# An antibody Fv against an archaeal MPN domain-containing protein

The surface this antibody covers is a helical stretch rich in aromatic side chains, bordered by loops that mix nonpolar and charged residues. It belongs to an MPN domain-containing protein from Archaea. All structures and binding outcomes here are computed predictions, not measurements.

Target sequence: MWLIKKDTLQMIMEASKDSYPREFGALLRAEDNVIYEIALVPGTIQSDRYTLFYMYSKPIDFSLVGSVHSHPSGITKPSDEDLRMFSLTGKIHIIVGYPYNLKDYSAYDRSGNKVPLEIIGD

Starting design: VH: QVQLVQSGAEVKKPGASVKVSCKASGYNILKYAINWMRQAPGQGLEWMGWIVGHFDTETYADKFQGRVTFTLDTSISTAYMELSRLRSDDTAVYYCARLSGGDSEDDLEYWGQGTLVTVSS VL: DVVMTQSPLSLPVTLGQPASISCRSSQSLLISDGNNGLHWYLQKPGQSPQLLIYLASNRYSGVPDRFSGSGSGTDFTLKISRVEAEDVGVYYCMQGRDIPATFGQGTKLEIK

Predicted structure:
């Protein structure tokens, strides 16, 4: 069962608003299936297959569990390219959609199957 | 000191399978991708794919998809490459490697010594 | 797949003279952070490949400063300012920007 701290999801939504109309992307940090923080990837756009070899040729931070990115279209279903990146970047993946209210998200496993994600309070 | 030590040479008949081991010492095998390459006699290098232990994910070059499987046994810090339905053109030296991204002291690159697999009909 | 084309494929060189190896990719190797996902390897006879240059222009640890890499996008060059006997072997460029990673055909450097 995956959980996300409310403050973390709020930060993702605000970063997505600030990036609009461009996509925002980040990696997710978790402990015991509780997502508590994002990690920004410098100079890299989310789901950028062009940097994957570069990323995996570095020591992997064990707190990293998955990815998040925004869709300015508002559609929270993954594209074929998103599914490719999900298979490579961890166990849990979040897509947030315009207008980026707290309800405007969907979560997926590495295979692109929709999974429950519950928000936990402060 | 980091070291990758591979299993010994193998001779196989067409249609058989081979499983090459790559024992990693001196670091946590989950922390870096393990890449697999091969080199046919007198030929260049070919990337077969990788396994990323922390993310529990494998990627295979399309040419090998469906015939190759990468696994890890973290209890003995060992990576495995299994190639099935062998053909004579699978004769090659097979390498495991921890490749470098290149920008810090923790990004050193290590290769196994290679494993000759000979497939003869 | 990204095709990597090396030239020359055979490079006889007199000791002490410079050498230059070219590598061209079928697609740009530029990464969004400004680096190029291009690496140079030397495989000495009977040995595993060893990294010389990473990200187009950076010398790997322990590599002598007579080796240098340059280029961006699709065209890359490895230079050896003064060839020594220990430089004999096959040189490969490899792109590690896109999956699958791919190698050039190799350039065999020999002392004539």

The prefixes H: and L: mark the binder's heavy and light chains, and residues without a prefix belong to the target. Numbering is sequential along each chain.

## The heavy-chain loops and CDR-L3

Problem: Is H:phenylalanine 55 to glutamine harmful or helpful?

Solution: Harmful, according to the prediction. In CDR-H2, H:Phe55 rests against Tyr56, Ile60, Leu64, Thr89 and Gly90, while its backbone hydrogen-bonds to Arg110. The variant cannot be placed reliably on the target, but a polar amide probably suits this largely nonpolar patch less well than a ring does. We keep the starting design.

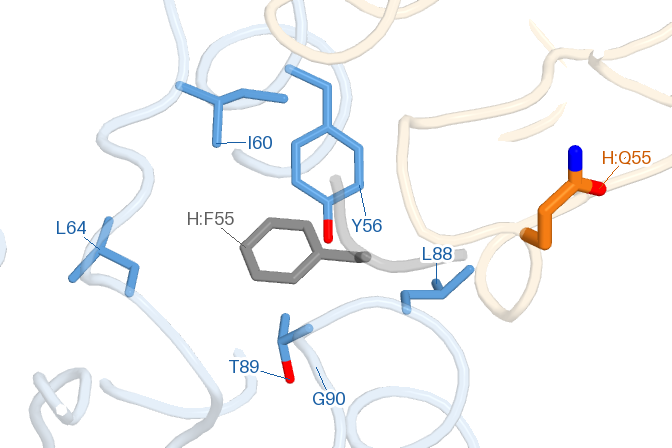
H:phenylalanine 55 to glutamine is laid onto the earlier pose near Tyr56, Ile60 and Leu64, with the old side chain gray, the new one orange and target residues blue. Throughout, dashed lines are the polar contacts of just the one model drawn; the text goes by what most predictions agree on, which may be fewer bonds.

Problem: Does H:tyrosine 32 to threonine, together with L:glycine 96 to proline, do anything to binding at all?

Solution: Yes, it strengthens predicted binding. In CDR-H1, threonine keeps tyrosine's contact with Pro59 and gives up Lys58. In CDR-L3, glycine only grazes Phe53 and Tyr54, whereas proline sits against Tyr50 and Phe53. Elsewhere, H:Ala33 gains packing and a backbone hydrogen bond with Tyr56, while H:Trp47 and L:Ala101 lose Phe53. Either substitution could be responsible, and both go forward.

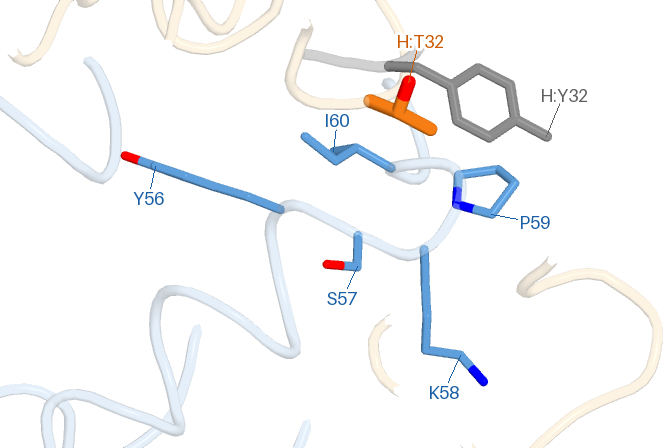
H:tyrosine 32 to threonine is shown with Tyr56, Lys58 and Pro59.

Problem: Would H:aspartate 106 to alanine hurt how this binder sticks to the target?

Solution: No, no real effect is expected. This CDR-H3 aspartate only brushes Pro59, and alanine makes no lasting contact, so there seems little to lose. A few contacts shift elsewhere, and the best design so far is unchanged.

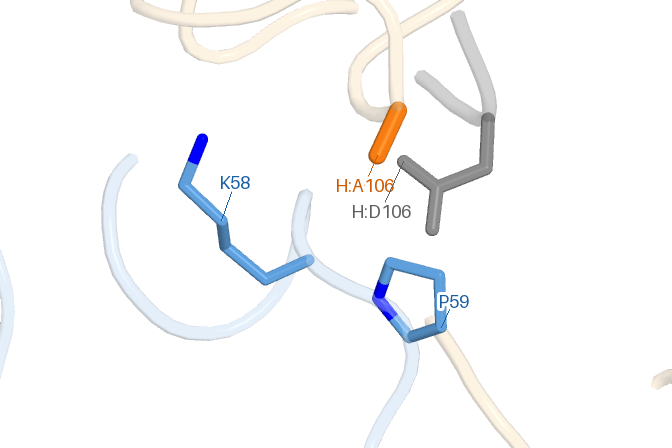
H:aspartate 106 to alanine is shown with Lys58 and Pro59.

Problem: Does binding get worse or better with H:histidine 54 to tyrosine plus H:glycine 101 to arginine?

Solution: Far worse, the prediction says. H:His54 lies against Ile60 and Phe62 and hydrogen-bonds to the Leu64 backbone, while the H:Gly101 backbone bonds to Tyr50. Both replacements are bulkier and may crowd these sites, but the variant has no trustworthy bound structure and we cannot divide the blame. Neither is kept.

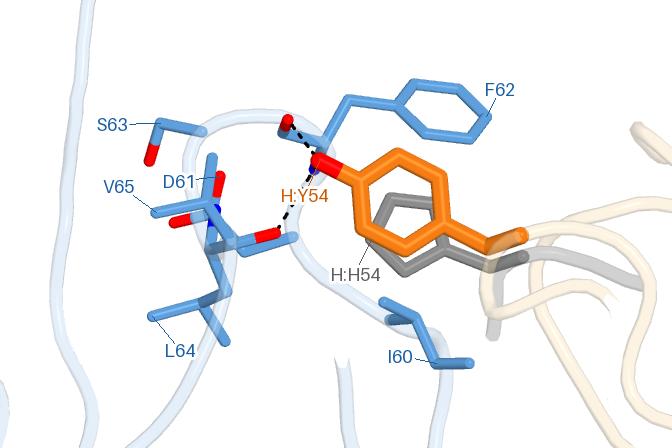
H:histidine 54 to tyrosine is shown with Ile60, Phe62 and Leu64.

Problem: Which label fits H:phenylalanine 55 to glutamine, now made in the best design so far: beneficial, detrimental or neutral?

Solution: Detrimental, by a large predicted margin. Here the ring touches Met55 in place of Leu64 and keeps its other partners. Glutamine again leaves the placement uncertain, suggesting that the substitutions carried forward cannot make up for the ring. Phenylalanine stays.

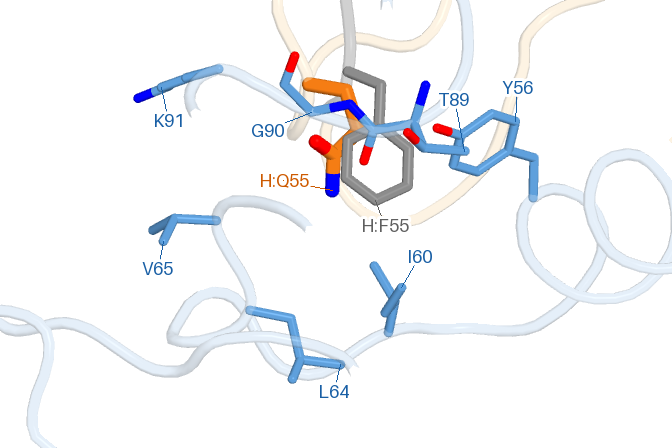
H:phenylalanine 55 to glutamine is shown with Tyr56, Ile60, Thr89 and Gly90.

Problem: Is H:alanine 33 to leucine, paired with H:threonine 57 to aspartate, harmful or helpful?

Solution: Very harmful, as modelled. H:Ala33 fits against Tyr56 and shares a backbone hydrogen bond with it, and H:Thr57 touches Leu88. No dependable complex emerges for the variant. Leucine may be too large, or aspartate may put a charge against a nonpolar neighbour. We drop both.

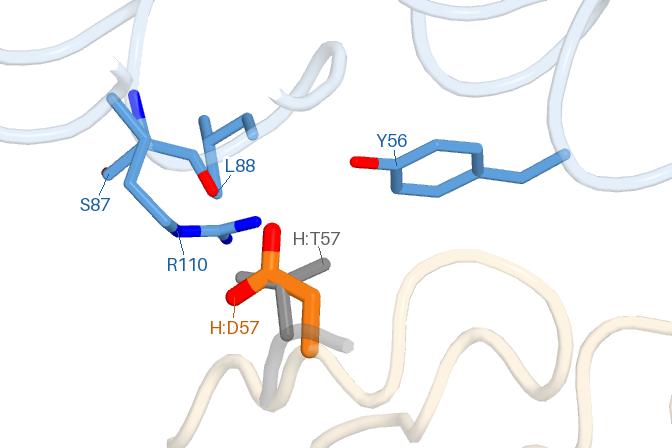
H:threonine 57 to aspartate is laid onto the earlier pose near Tyr56, Ser87, Leu88 and Arg110.

## CDR-H3 and the light chain

Problem: Does H:glycine 101 to alanine do anything to binding at all?

Solution: Yes, it is predicted to strengthen it. The backbone hydrogen bond to Tyr50 survives, and alanine adds contact with Tyr54. Its methyl group plausibly fills a small space beside that residue and may also steady the loop. H:Ala101 joins the best design so far.

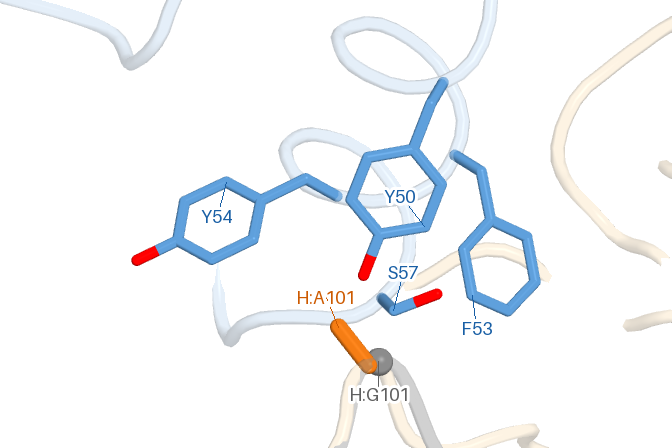
H:glycine 101 to alanine is shown with Tyr50, Phe53, Tyr54 and Ser57.

Problem: Would H:serine 100 to alanine, with L:arginine 97 to lysine, hurt how the binder sticks?

Solution: No, computed binding is about the same. Serine and alanine both merely skim Phe53 and Ser57. Arginine and lysine both bond to Tyr50 backbone to backbone, which probably explains why the exchange matters little. Neither substitution is carried forward.

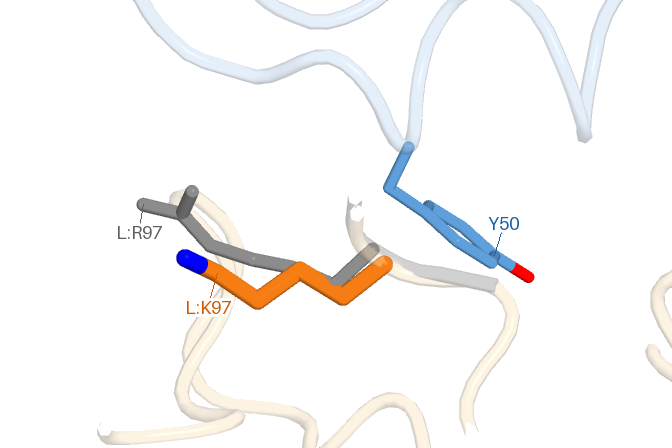
L:arginine 97 to lysine is shown with Tyr50.

Problem: Can you tell me whether binding gets worse or better with L:histidine 39 to tryptophan and L:alanine 101 to isoleucine?

Solution: Better, by prediction. In CDR-L1, histidine scarcely reaches Phe53, while tryptophan meets both Tyr50 and Phe53. In CDR-L3, alanine has no steady partner, while isoleucine reaches Phe53. The added nonpolar contact seems to outweigh the losses: L:Leu55 and L:Pro96 leave Tyr50, and H:Leu99 loses a backbone hydrogen bond to Ser57. Both substitutions are kept, though their separate shares are unknown.

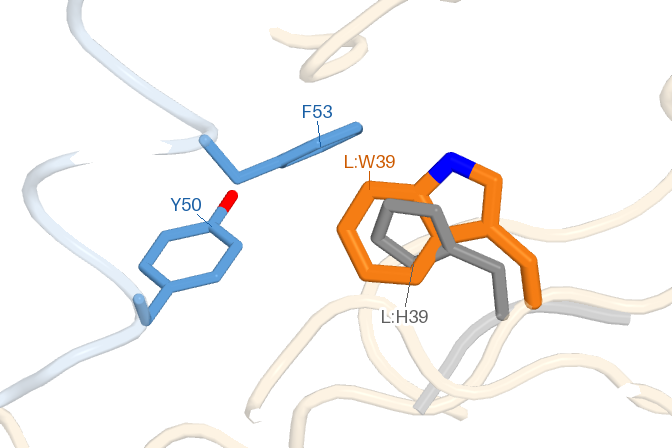
L:histidine 39 to tryptophan is shown with Tyr50 and Phe53.

## Across the heavy-chain face

Problem: Which label fits H:lysine 31 to asparagine with H:threonine 57 to valine: beneficial, detrimental or neutral?

Solution: Detrimental, as computed. Asparagine retains lysine's backbone bond with Ile60 and its contact with Phe62, but loses Pro59. Valine keeps Leu88 and adds Tyr56. Elsewhere, L:Asp98 gains a salt bridge with Arg49, while H:Trp50 loses Leu52 and H:Asp56 loses its backbone bond to Arg110. The losses apparently dominate, and the pair is set aside.

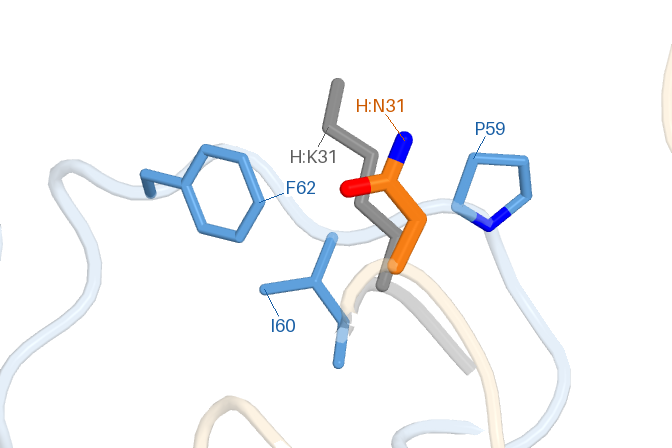
H:lysine 31 to asparagine is shown with Pro59, Ile60 and Phe62.

Problem: Is H:histidine 54 to leucine harmful or helpful?

Solution: Severely harmful, in the prediction. Leucine still touches Ile60 and Phe62, but its side chain cannot make histidine's hydrogen bond to the Leu64 backbone. Packing alone therefore seems insufficient. A precisely placed polar atom would also fit the earlier tyrosine variant, whose hydroxyl sits farther out. Histidine stays.

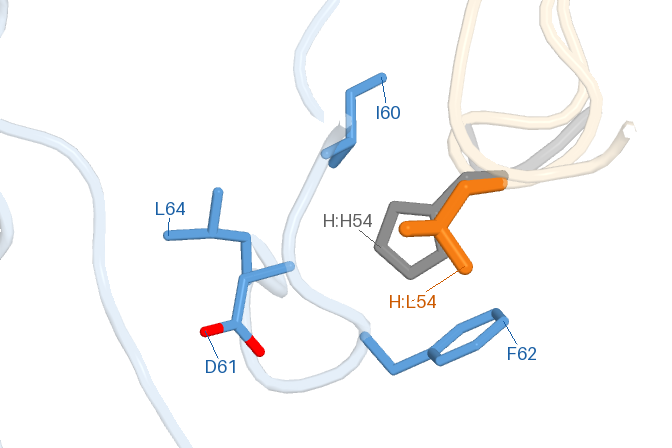
H:histidine 54 to leucine is shown with Ile60, Phe62 and Leu64.

Problem: Does H:serine 100 to leucine do anything to binding at all?

Solution: Yes, it weakens modelled binding. Both residues hardly reach Phe53 and Ser57, so their own contacts do not explain this. H:Ser104 loses a hydrogen bond to Lys58, although H:Ala101 and L:Ser32 gain contacts. Perhaps leucine disturbs the loop where the smaller alanine does not. We retain serine.

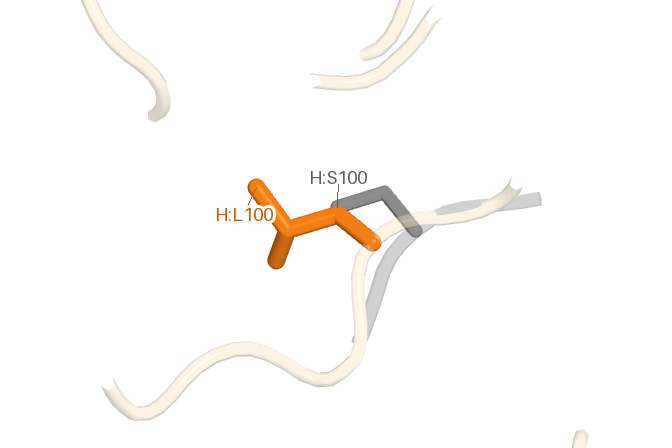
H:serine 100 to leucine is shown with no target residue close enough to draw.

Problem: Would H:phenylalanine 55 to serine hurt how the binder sticks?

Solution: Yes, it is predicted to hurt greatly. The ring spans Tyr56, Ile60, Thr89 and Gly90, and the variant finds no convincing position on the target. Serine and glutamine differ in length but both are polar, which points to a need for nonpolar bulk. Phenylalanine remains.

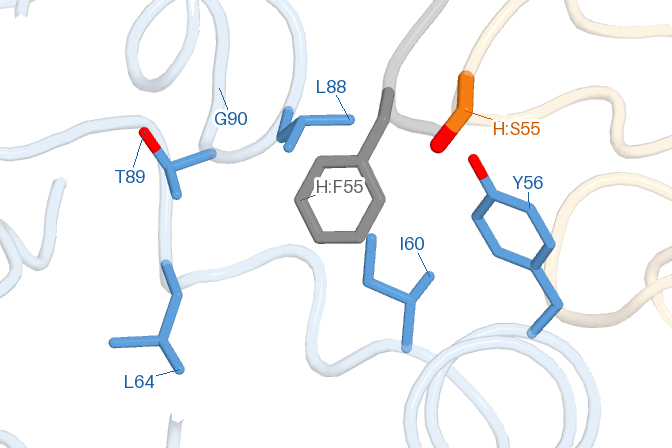
H:phenylalanine 55 to serine is shown with Tyr56, Ile60, Thr89 and Gly90.

Problem: Does binding get worse or better with H:asparagine 28 to histidine and H:aspartate 56 to proline?

Solution: Much worse, as modelled. Histidine touches Phe62 just as asparagine does. Proline loses aspartate's backbone hydrogen bond to Arg110 and only grazes that residue. Its rigid ring may distort CDR-H2, though this pair does not isolate the cause. New contacts from H:Thr32 to Ser57 and H:Thr57 to Tyr56 seem not to compensate, and neither substitution is kept.

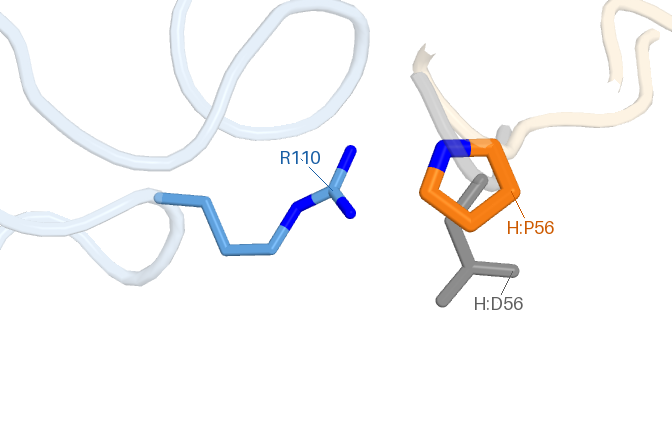
H:aspartate 56 to proline is shown with Arg110.

## The whole interface

The best design overall carries H:Thr32, H:Ala101, L:Trp39, L:Pro96 and L:Ile101. It is predicted to bind far better than the start, with moderate confidence in its modelled interface.

Final design: VH: QVQLVQSGAEVKKPGASVKVSCKASGYNILKTAINWMRQAPGQGLEWMGWIVGHFDTETYADKFQGRVTFTLDTSISTAYMELSRLRSDDTAVYYCARLSAGDSEDDLEYWGQGTLVTVSS VL: DVVMTQSPLSLPVTLGQPASISCRSSQSLLISDGNNGLWWYLQKPGQSPQLLIYLASNRYSGVPDRFSGSGSGTDFTLKISRVEAEDVGVYYCMQPRDIPITFGQGTKLEIK

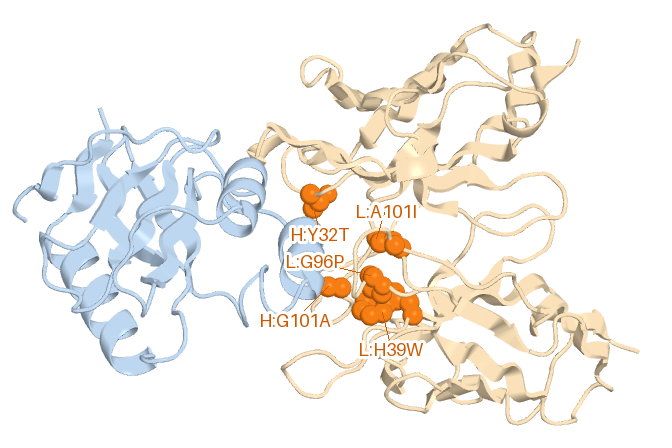
The final complex has the target in pale blue, the binder in pale orange and side chains that differ from the start as orange spheres.

What does this target want? Along its loops, the predictions favor a large nonpolar ring, H:Phe55, between Tyr56, Ile60 and Thr89, and a side chain that both packs and hydrogen-bonds, H:His54, beside Phe62 and Leu64. H:Lys31 and H:Ala33 supply backbone bonds to Ile60 and Tyr56, while H:Asp103, H:Ser104 and H:Asp107 offer polar partners to Lys58.

Around Tyr50, Phe53 and Tyr54, the predictions favor nonpolar cover: small at H:Ala101, and larger in the combination of L:Trp39, L:Pro96 and L:Ile101, alongside H:Trp50. They disfavor polar replacements for H:Phe55, losing the hydrogen bond of H:His54, and bulk at H:Ser100. Less certainly, because the evidence comes from pairs, they also warn against large residues at H:Ala33 or H:Ala101, aspartate at H:Thr57 and proline at H:Asp56.